# Designing a minibinder against cytochrome c5

The target is cytochrome c5 from Legionellaceae.

Target sequence: MRIHYTIYTLVFLLLQPVYAETHHPQEFLQSISGDKNEGKEIYNHFCVNCHASKPLIPLGAPRIGNEADWKVRLQQGMKVLFEHTNEGLNAMPPRGGCFECTDKQLKRAIKYMLPKQPKS

Starting binder sequence: LEELRQKVANLRGLLEWYREKQRELEAAERQPGSSGPARAKVEKLKRQALTPAQMRRLRRELRRKERELERLERQQ

Computed backbone of the complex, before any changes:
Amino acid sequence: MRIHYTIYTLVFLLLQPVYAETHHPQEFLQSISGDKNEGKEIYNHFCVNCHASKPLIPLGAPRIGNEADWKVRLQQGMKVLFEHTNEGLNAMPPRGGCFECTDKQLKRAIKYMLPKQPKS
Amino acid sequence: LEELRQKVANLRGLLEWYREKQRELEAAERQPGSSGPARAKVEKLKRQALTPAQMRRLRRELRRKERELERLERQQ
């Protein structure tokens, strides 16, 4: 008697619906983890609306690759720069809105936005 | 196509974050406190909020990307 009830239970558990929805940033971020373009992808998906050269939201945020915009922030050091990104600053949301980013991913996005430094 | 879907989702999240800041600011302004902490809360919310023009720009761009996504999905 209990064997056929147990069989029905196992079959029901094995018939779980297939889900194919990618509505969470965790799946996107996992898909780009370790990619050479990881910082660029995070920038393009989370940061670009404010940090582009011609931003959608002109808040005075430092523009990607703009040496003058980033100079003051770089003088404060990378630790302070990351702390401000992590906590948010003025109208910039905490972590630039990428709450699911790892700290490493967030630092790669920041580095992507910094101006290219000549090698000494 | 998948990249555009993700960008639309992220822009929606950004819009919702700013909508929440705007709602918080409006609520704080309807009950204007005279105390120091109450004024500081309003000033912080003002720094976090977008102007009405900036909000319209964000909503417009989101609608533009949503229409582009719909068009591309119909072509699939």

All structures and binding outcomes described here are computational predictions, and none has been measured.

## 1. N10L

The replacement N10L, in the binder's first helix, is predicted to bind more weakly than the starting design. Asn10 hydrogen-bonds to the backbone of target His45 and rests against target Phe46. Leucine cannot make that bond, which may be the cost in this setting, but the mutant cannot be placed reliably on the target. The starting sequence remains the working design.

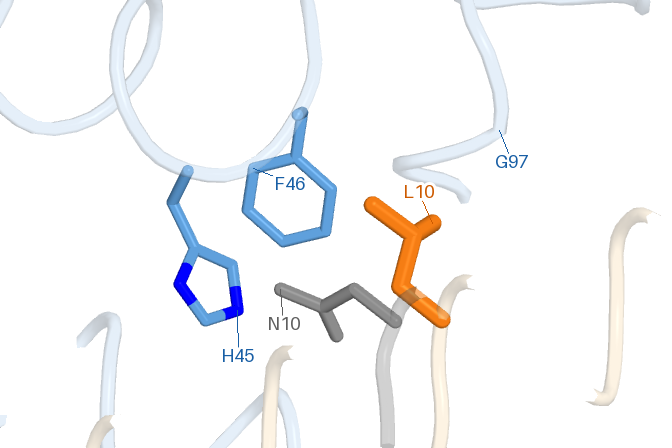
N10L, with the old side chain in gray, the new one in orange, and target His45, Phe46 and Gly97 in blue. The close-ups each come from a single predicted structure, whose polar contacts are dashed; some don't hold up in repeat predictions, and the text doesn't count them.

## 2. R47A

With R47A, in the second helix, predicted binding is about the same, and the replacement is not kept. Arginine and alanine both form a backbone-to-backbone hydrogen bond with target Ala91. That bond uses no side-chain atoms, which probably explains why shortening the residue is tolerated.

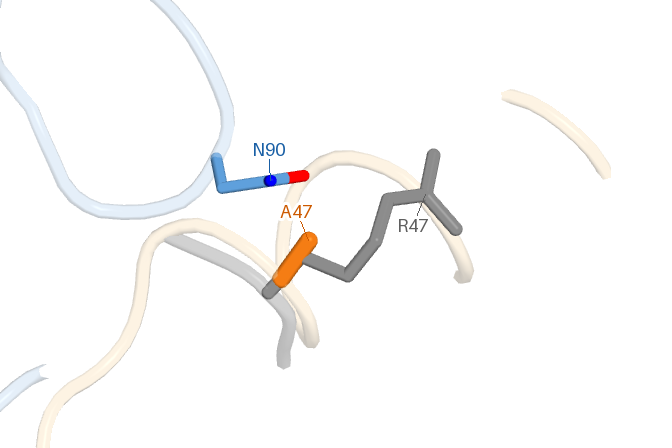
R47A beside target Asn90.

## 3. R47Q

The R47Q mutant is predicted to bind about as tightly as the working design. Neutral glutamine preserves the main-chain bond to target Ala91, again suggesting that the positive charge contributes little. The binder retains Arg47.

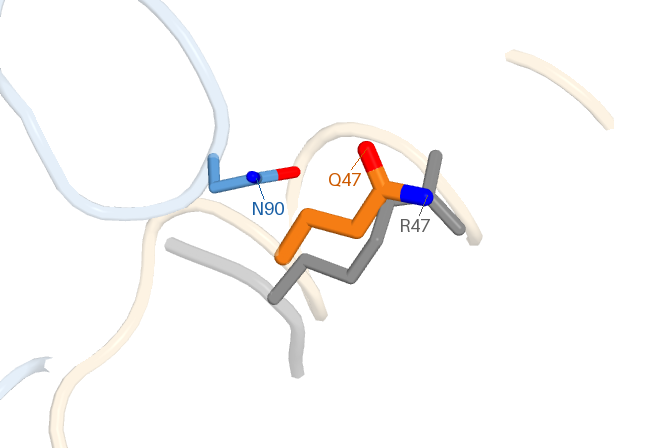
R47Q beside target Asn90.

## 4. W17V

W17V, in the first helix, gives a mutant predicted to bind more weakly. Binder Trp17 lies against target Pro93 and Pro94, and proline rings pair well with a broad aromatic face. Valine is probably too small to cover them, although the mutant's position is too uncertain to confirm this. Tryptophan stays.

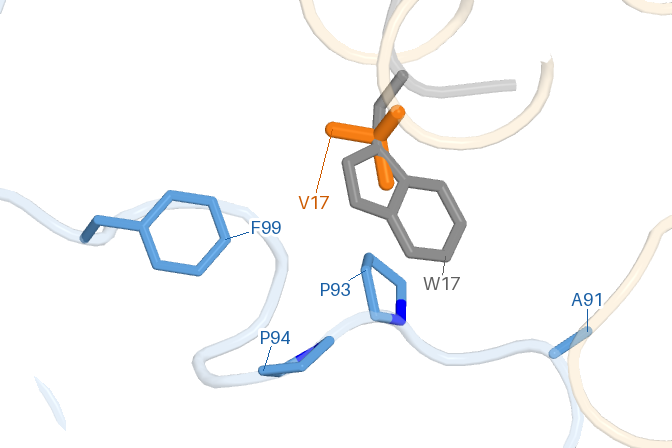
W17V with target Ala91, Pro93, Pro94 and Phe99.

## 5. E61Y

In the third helix, E61Y leaves predicted binding essentially unchanged and is not adopted. Tyrosine touches target Leu56 just as glutamate does, so the ring appears to find no additional partner. Elsewhere, binder Arg47 gains contact with target Asn90, without evident benefit.

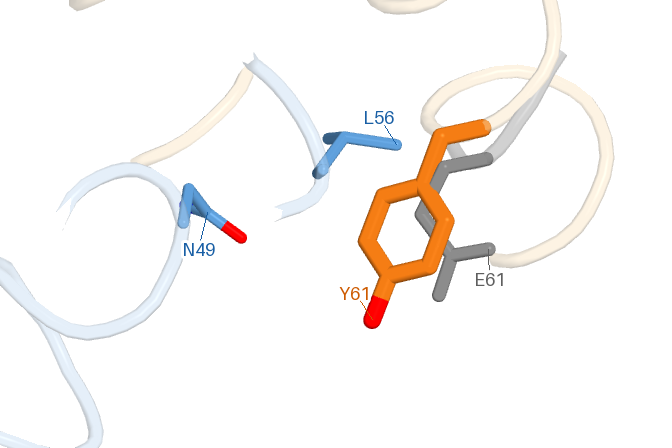
E61Y near target Asn49 and Leu56.

## 6. N10T

The N10T mutant is predicted to bind much as the working design does. Threonine keeps both the hydrogen bond to the backbone of target His45 and the contact with target Phe46, while binder Arg47 meets target Asn90. One small polar residue can apparently stand in for another here. The working design keeps Asn10.

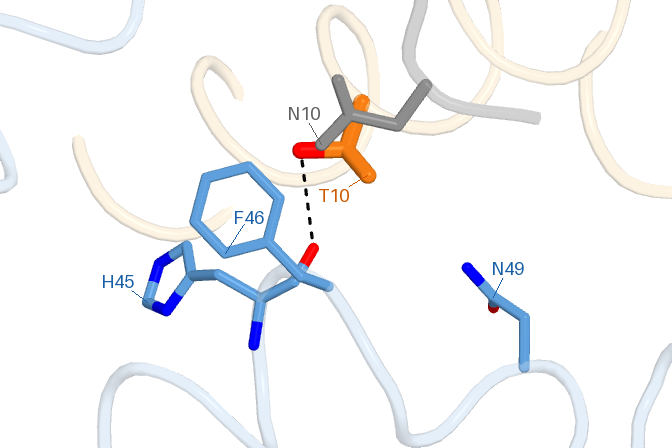
N10T with target His45, Phe46 and Asn49.

## 7. K7T and N10W

Combining K7T and N10W in the first helix yields a mutant predicted to bind far more weakly, and neither is kept. In the working design, Lys7 lies along target His45, whose backbone bonds to binder Asn10. The mutant has no dependable modelled arrangement. Threonine may be too short or tryptophan too bulky, but their effects cannot be separated.

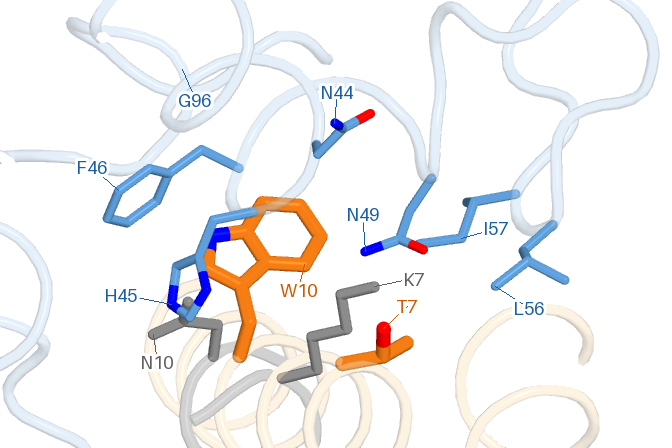
K7T and N10W among target residues including Asn44, His45, Phe46 and Asn49.

## 8. Q54H

With Q54H, in the third helix, the binder is predicted to bind more tightly. Gln54 touches target Ile57 and hydrogen-bonds to the backbone of target Pro58, whereas histidine gives up the bond and sits against both residues. A flat ring may suit this nonpolar loop better than a flexible amide does.

Other shifts may contribute: binder Leu14 reaches target Pro93 and binder Arg47 reaches target Asn90, while binder Leu58 draws away from target Ile57. This mutant becomes the working design.

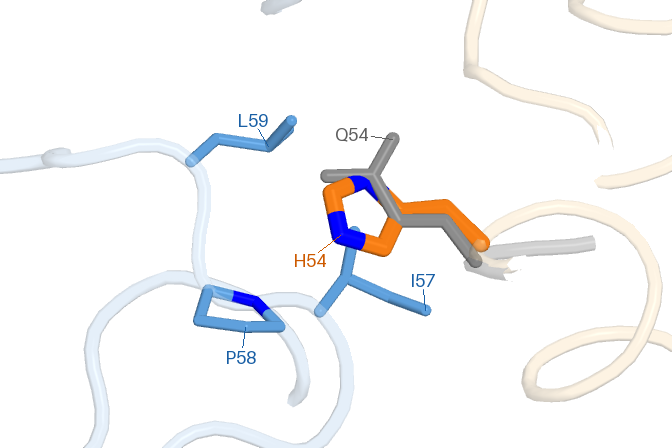
Q54H beside target Ile57, Pro58 and Leu59.

## 9. N10Q and R47G

The mutant carrying N10Q and R47G is predicted to bind more weakly than the new working design. Binder Asn10, now modelled without its hydrogen bond, touches target Phe46, and glutamine does the same. Binder Gly47 keeps the backbone bond to target Ala91 but loses arginine's contact with target Asn90.

Along the first helix, binder Gln6, Lys7 and Leu14 part from target Phe28, His45 and Pro93, respectively. This loosening may outweigh the new contacts of binder His54 with target Leu59 and binder Leu58 with target Ile57. Neither replacement can be blamed alone, and both are dropped.

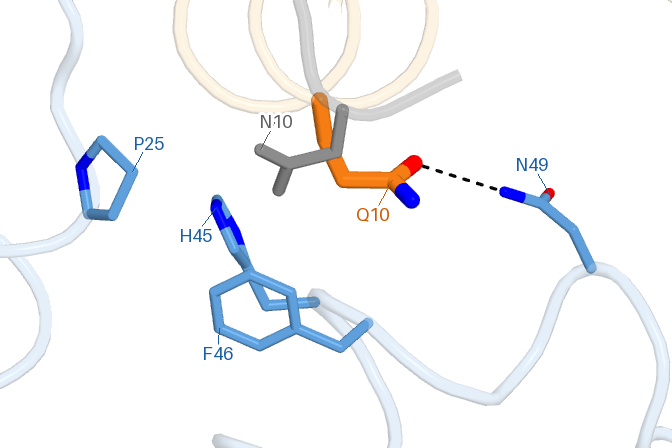
N10Q with target Pro25, His45, Phe46 and Asn49.

## 10. S34G

S34G makes no appreciable difference to predicted binding. The position lies in a binder loop, where neither serine nor glycine makes lasting contact with the target. Serine is retained.

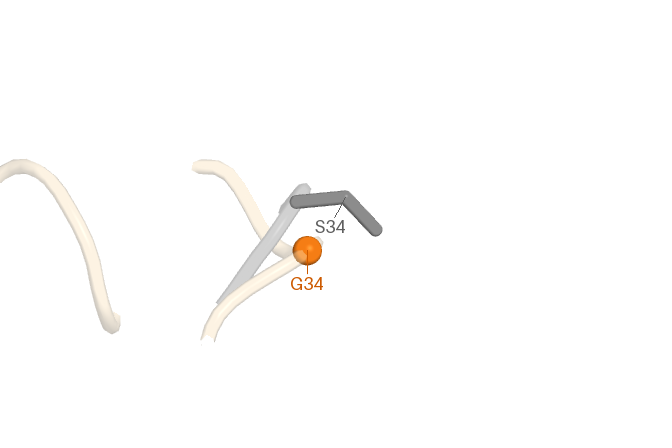
S34G, with no target residue near enough to be drawn.

## 11. Q6V and N10L

Together, Q6V and N10L produce a mutant predicted to bind more tightly, and both enter the working design. Where binder Gln6 touches target Phe28, valine nestles against target Phe28, His45 and Phe46. One helical turn along, binder Leu10 keeps the contact with target Phe46 and extends to target Gly97. These nonpolar side chains plausibly match the aromatic patch better than the amides do. The gain comes even though binder Leu14 and Tyr18 lose contact with target Pro93 and binder Glu2 approaches the like-charged target Glu27.

N10L alone is unfavorable in the starting design, so its effect appears to depend on context, whether that is Val6, His54 or both. Valine is not tested alone, which leaves the share of each replacement unknown.

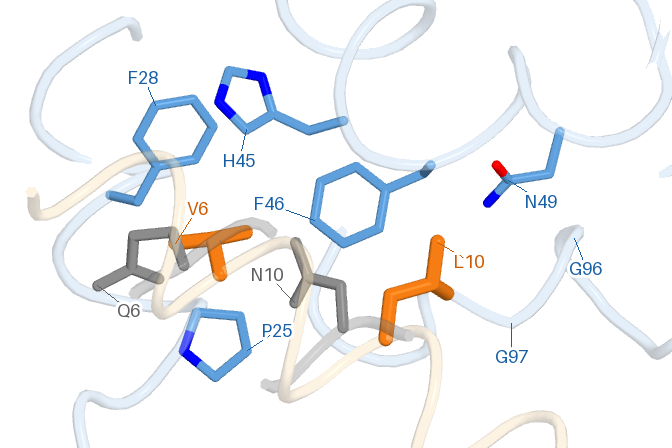
Q6V and N10L with target residues including Phe28, His45, Phe46 and Gly97.

## 12. Q48Y

The second-helix mutant Q48Y is predicted to bind far more weakly and is set aside. Gln48 only grazes target Asn90 and Ala91, whereas tyrosine presses against them. Binder Val6 loses target Phe46, binder Leu10 trades target Gly97 for Pro25 and His45, and binder Tyr18 regains target Pro93. The large ring may push the binder into a poorer fit, though the contacts alone do not explain so large a loss.

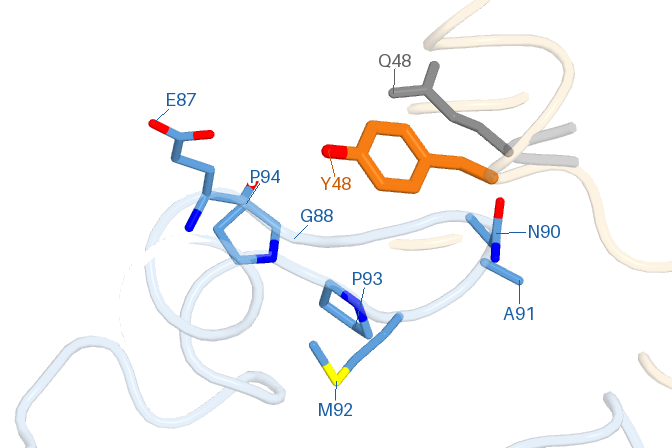
Q48Y beside target residues including Asn90, Ala91, Met92 and Pro93.

## 13. R47V

With R47V, the binder is predicted to bind far more weakly, so Arg47 stays. Valine still touches target Asn90, and binder Tyr18 gains target Pro93, but the backbone bond from position 47 to target Ala91 disappears. Alanine, glutamine and glycine all preserve that bond in earlier designs. Valine branches right beside the main chain and may therefore obstruct the close approach the bond requires.

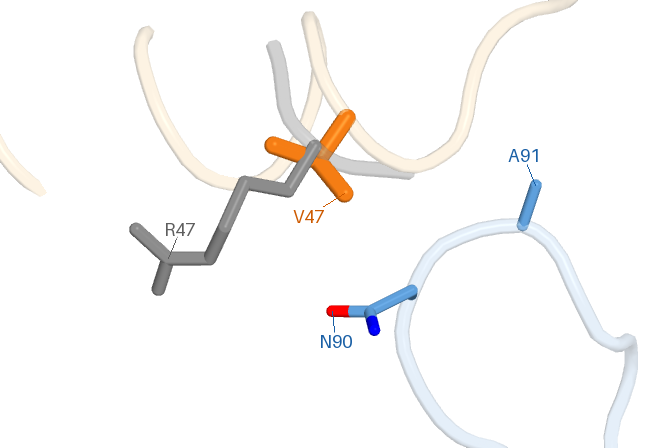
R47V with target Asn90 and Ala91.

## 14. K7R and L58S

K7R in the first helix and L58S in the third give a mutant predicted to bind far more weakly. Locally, little changes: arginine lies against target His45 as lysine does, and serine, like leucine, only skims target Ile57.

Elsewhere, binder Val6 loses target Phe28 and Phe46, while binder Leu10, Leu11 and Tyr18 gain target His45, Leu56 and Pro93, respectively. Unseating Val6 may be the cost, but it cannot be traced to either replacement. Both are discarded.

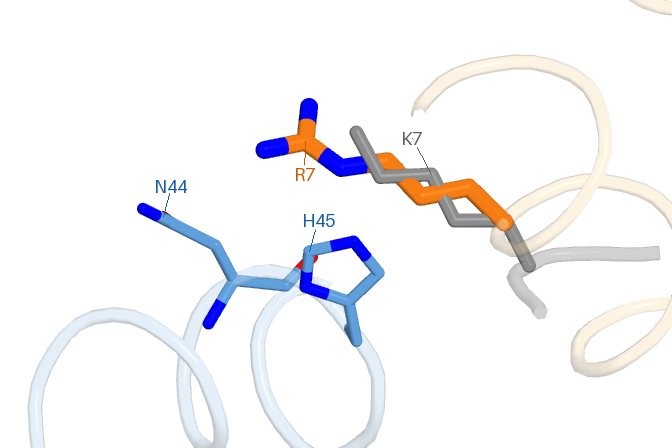
K7R beside target Asn44 and His45.

## 15. Q31A

Predicted binding holds steady with Q31A, which is not carried forward. Neither side chain at this binder loop position engages the target consistently. A new contact between binder Gln48 and target Asn90 brings no apparent advantage.

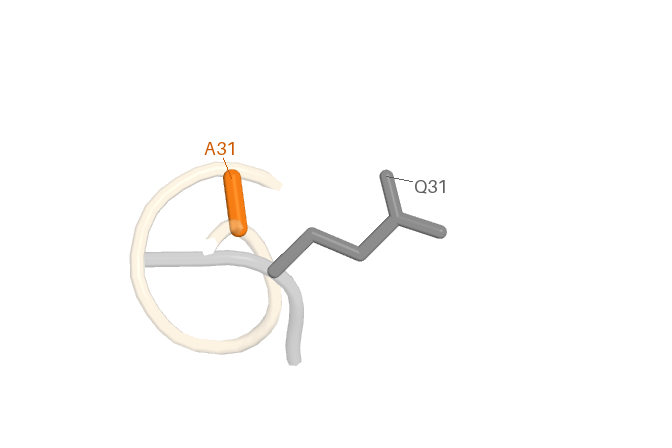
Q31A, with no target residue within drawing range.

## 16. E3S

The E3S mutant, altered near the start of the first helix, is predicted to bind more tightly. Binder Glu3 touches target His45 but places its negative charge close to target Glu41. Serine keeps the contact, removes the charge and adds a hydrogen bond to His45. Both the relief of repulsion and the new bond probably help, and E3S joins the working design.

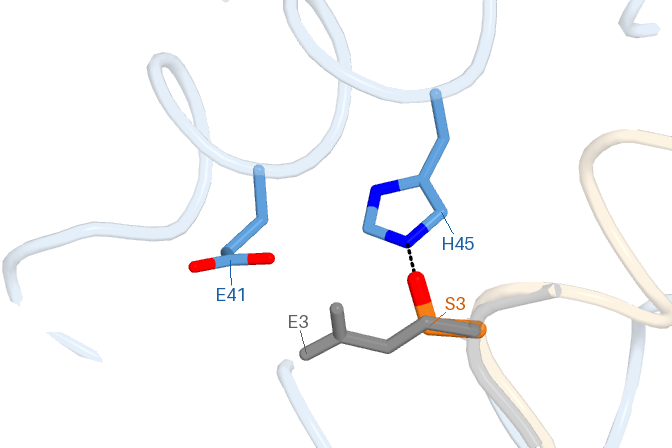
E3S with target Glu41 and His45.

## 17. R5E and L50K

When R5E is paired with L50K, the mutant is predicted to bind far more weakly, and neither is retained. In the working design, first-helix Arg5 rests on target His23, and loop residue Leu50 meets target Leu59. One replacement reverses a charge and the other puts a charge into a nonpolar contact. Either could be harmful, and no trustworthy model of the complex is available to distinguish them.

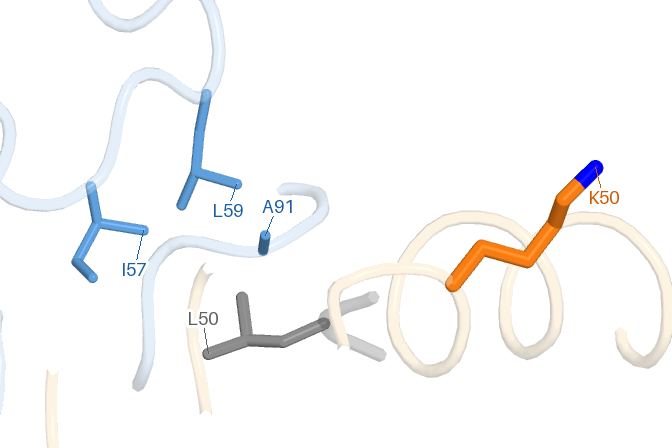
L50K, overlaid on the working design's pose, with target Ile57, Leu59 and Ala91.

## 18. E2L

The first-helix mutant E2L is predicted to bind about as tightly as the working design. Glu2 hydrogen-bonds to target His23, whereas leucine lies against target His24, Glu27 and Phe28. Binder Arg5 shifts from target His23 to His24, which binder Val6 also reaches. The added packing seems only to offset what is lost, and Glu2 remains.

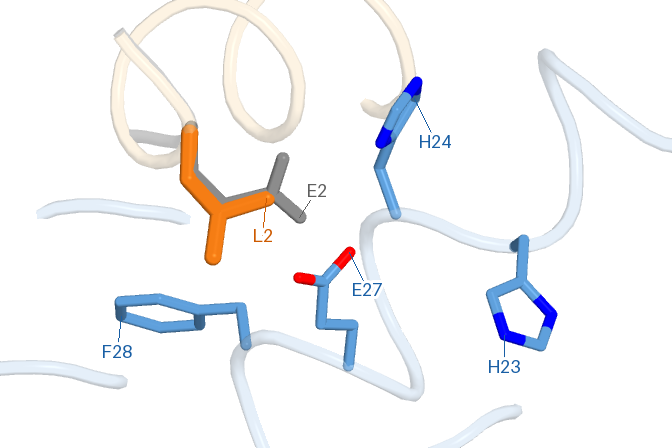
E2L with target His23, His24, Glu27 and Phe28.

## 19. V6F and L50M

The mutant with V6F and L50M is predicted to bind far more weakly and is not kept. Binder Val6 fits among target Pro25, Phe28, His45 and Phe46, where phenylalanine may be too large. Methionine could also disturb the contact of binder Leu50 with target Leu59. The mutant's placement is uncertain, and neither replacement is tested separately.

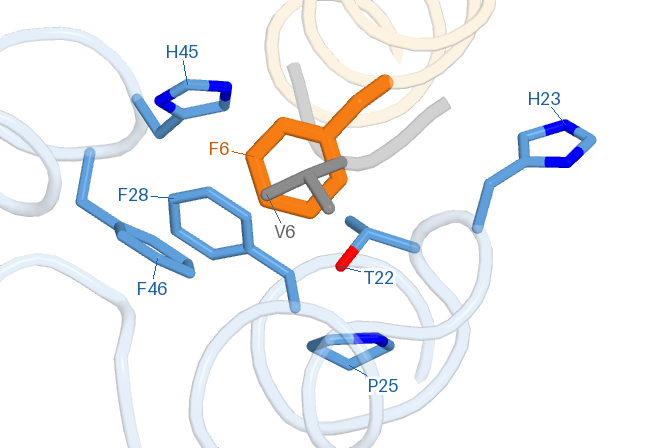
V6F among target residues including Pro25, Phe28, His45 and Phe46.

## The final design

The best design carries E3S, Q6V, N10L and Q54H, and is predicted to bind far more tightly than the starting binder, with a confidently modelled interface.

Final binder sequence: LESLRVKVALLRGLLEWYREKQRELEAAERQPGSSGPARAKVEKLKRQALTPAHMRRLRRELRRKERELERLERQQ

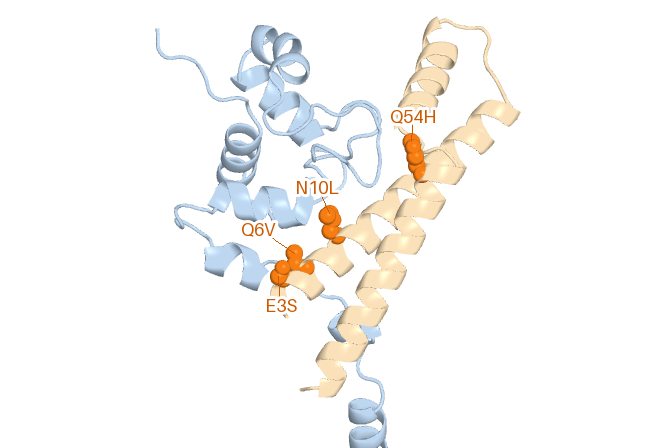
The final complex, with the target in pale blue, the binder in pale orange, and the side chains that differ from the start as orange spheres.

## What the target wants from a binder

At the target patch formed by Phe28, His45 and Phe46, the predictions favor aliphatic side chains of modest size, with binder Val6 and Leu10 used together. Beside them, they favor a small, neutral hydrogen-bonding residue at binder position 3, with Lys7 retained against target His45.

On the target's loops, the predictions favor rings and nonpolar contacts. Binder Trp17 covers target Pro93 and Pro94, binder His54 meets target Ile57 and Pro58, and binder Tyr18 and Leu50, neither varied alone, touch target Ala91 and Leu59, respectively. Binder position 47 appears to need a residue that permits the backbone bond to target Ala91, as arginine, alanine and glutamine do.

The predictions argue against a negative charge near target Glu41, valine at binder position 17 or 47, and tyrosine at 48. Large aromatics at binder positions 6 and 10, charge changes at 5 and 50, and replacements at 7 and 58 also call for caution, although that evidence comes only from double mutants.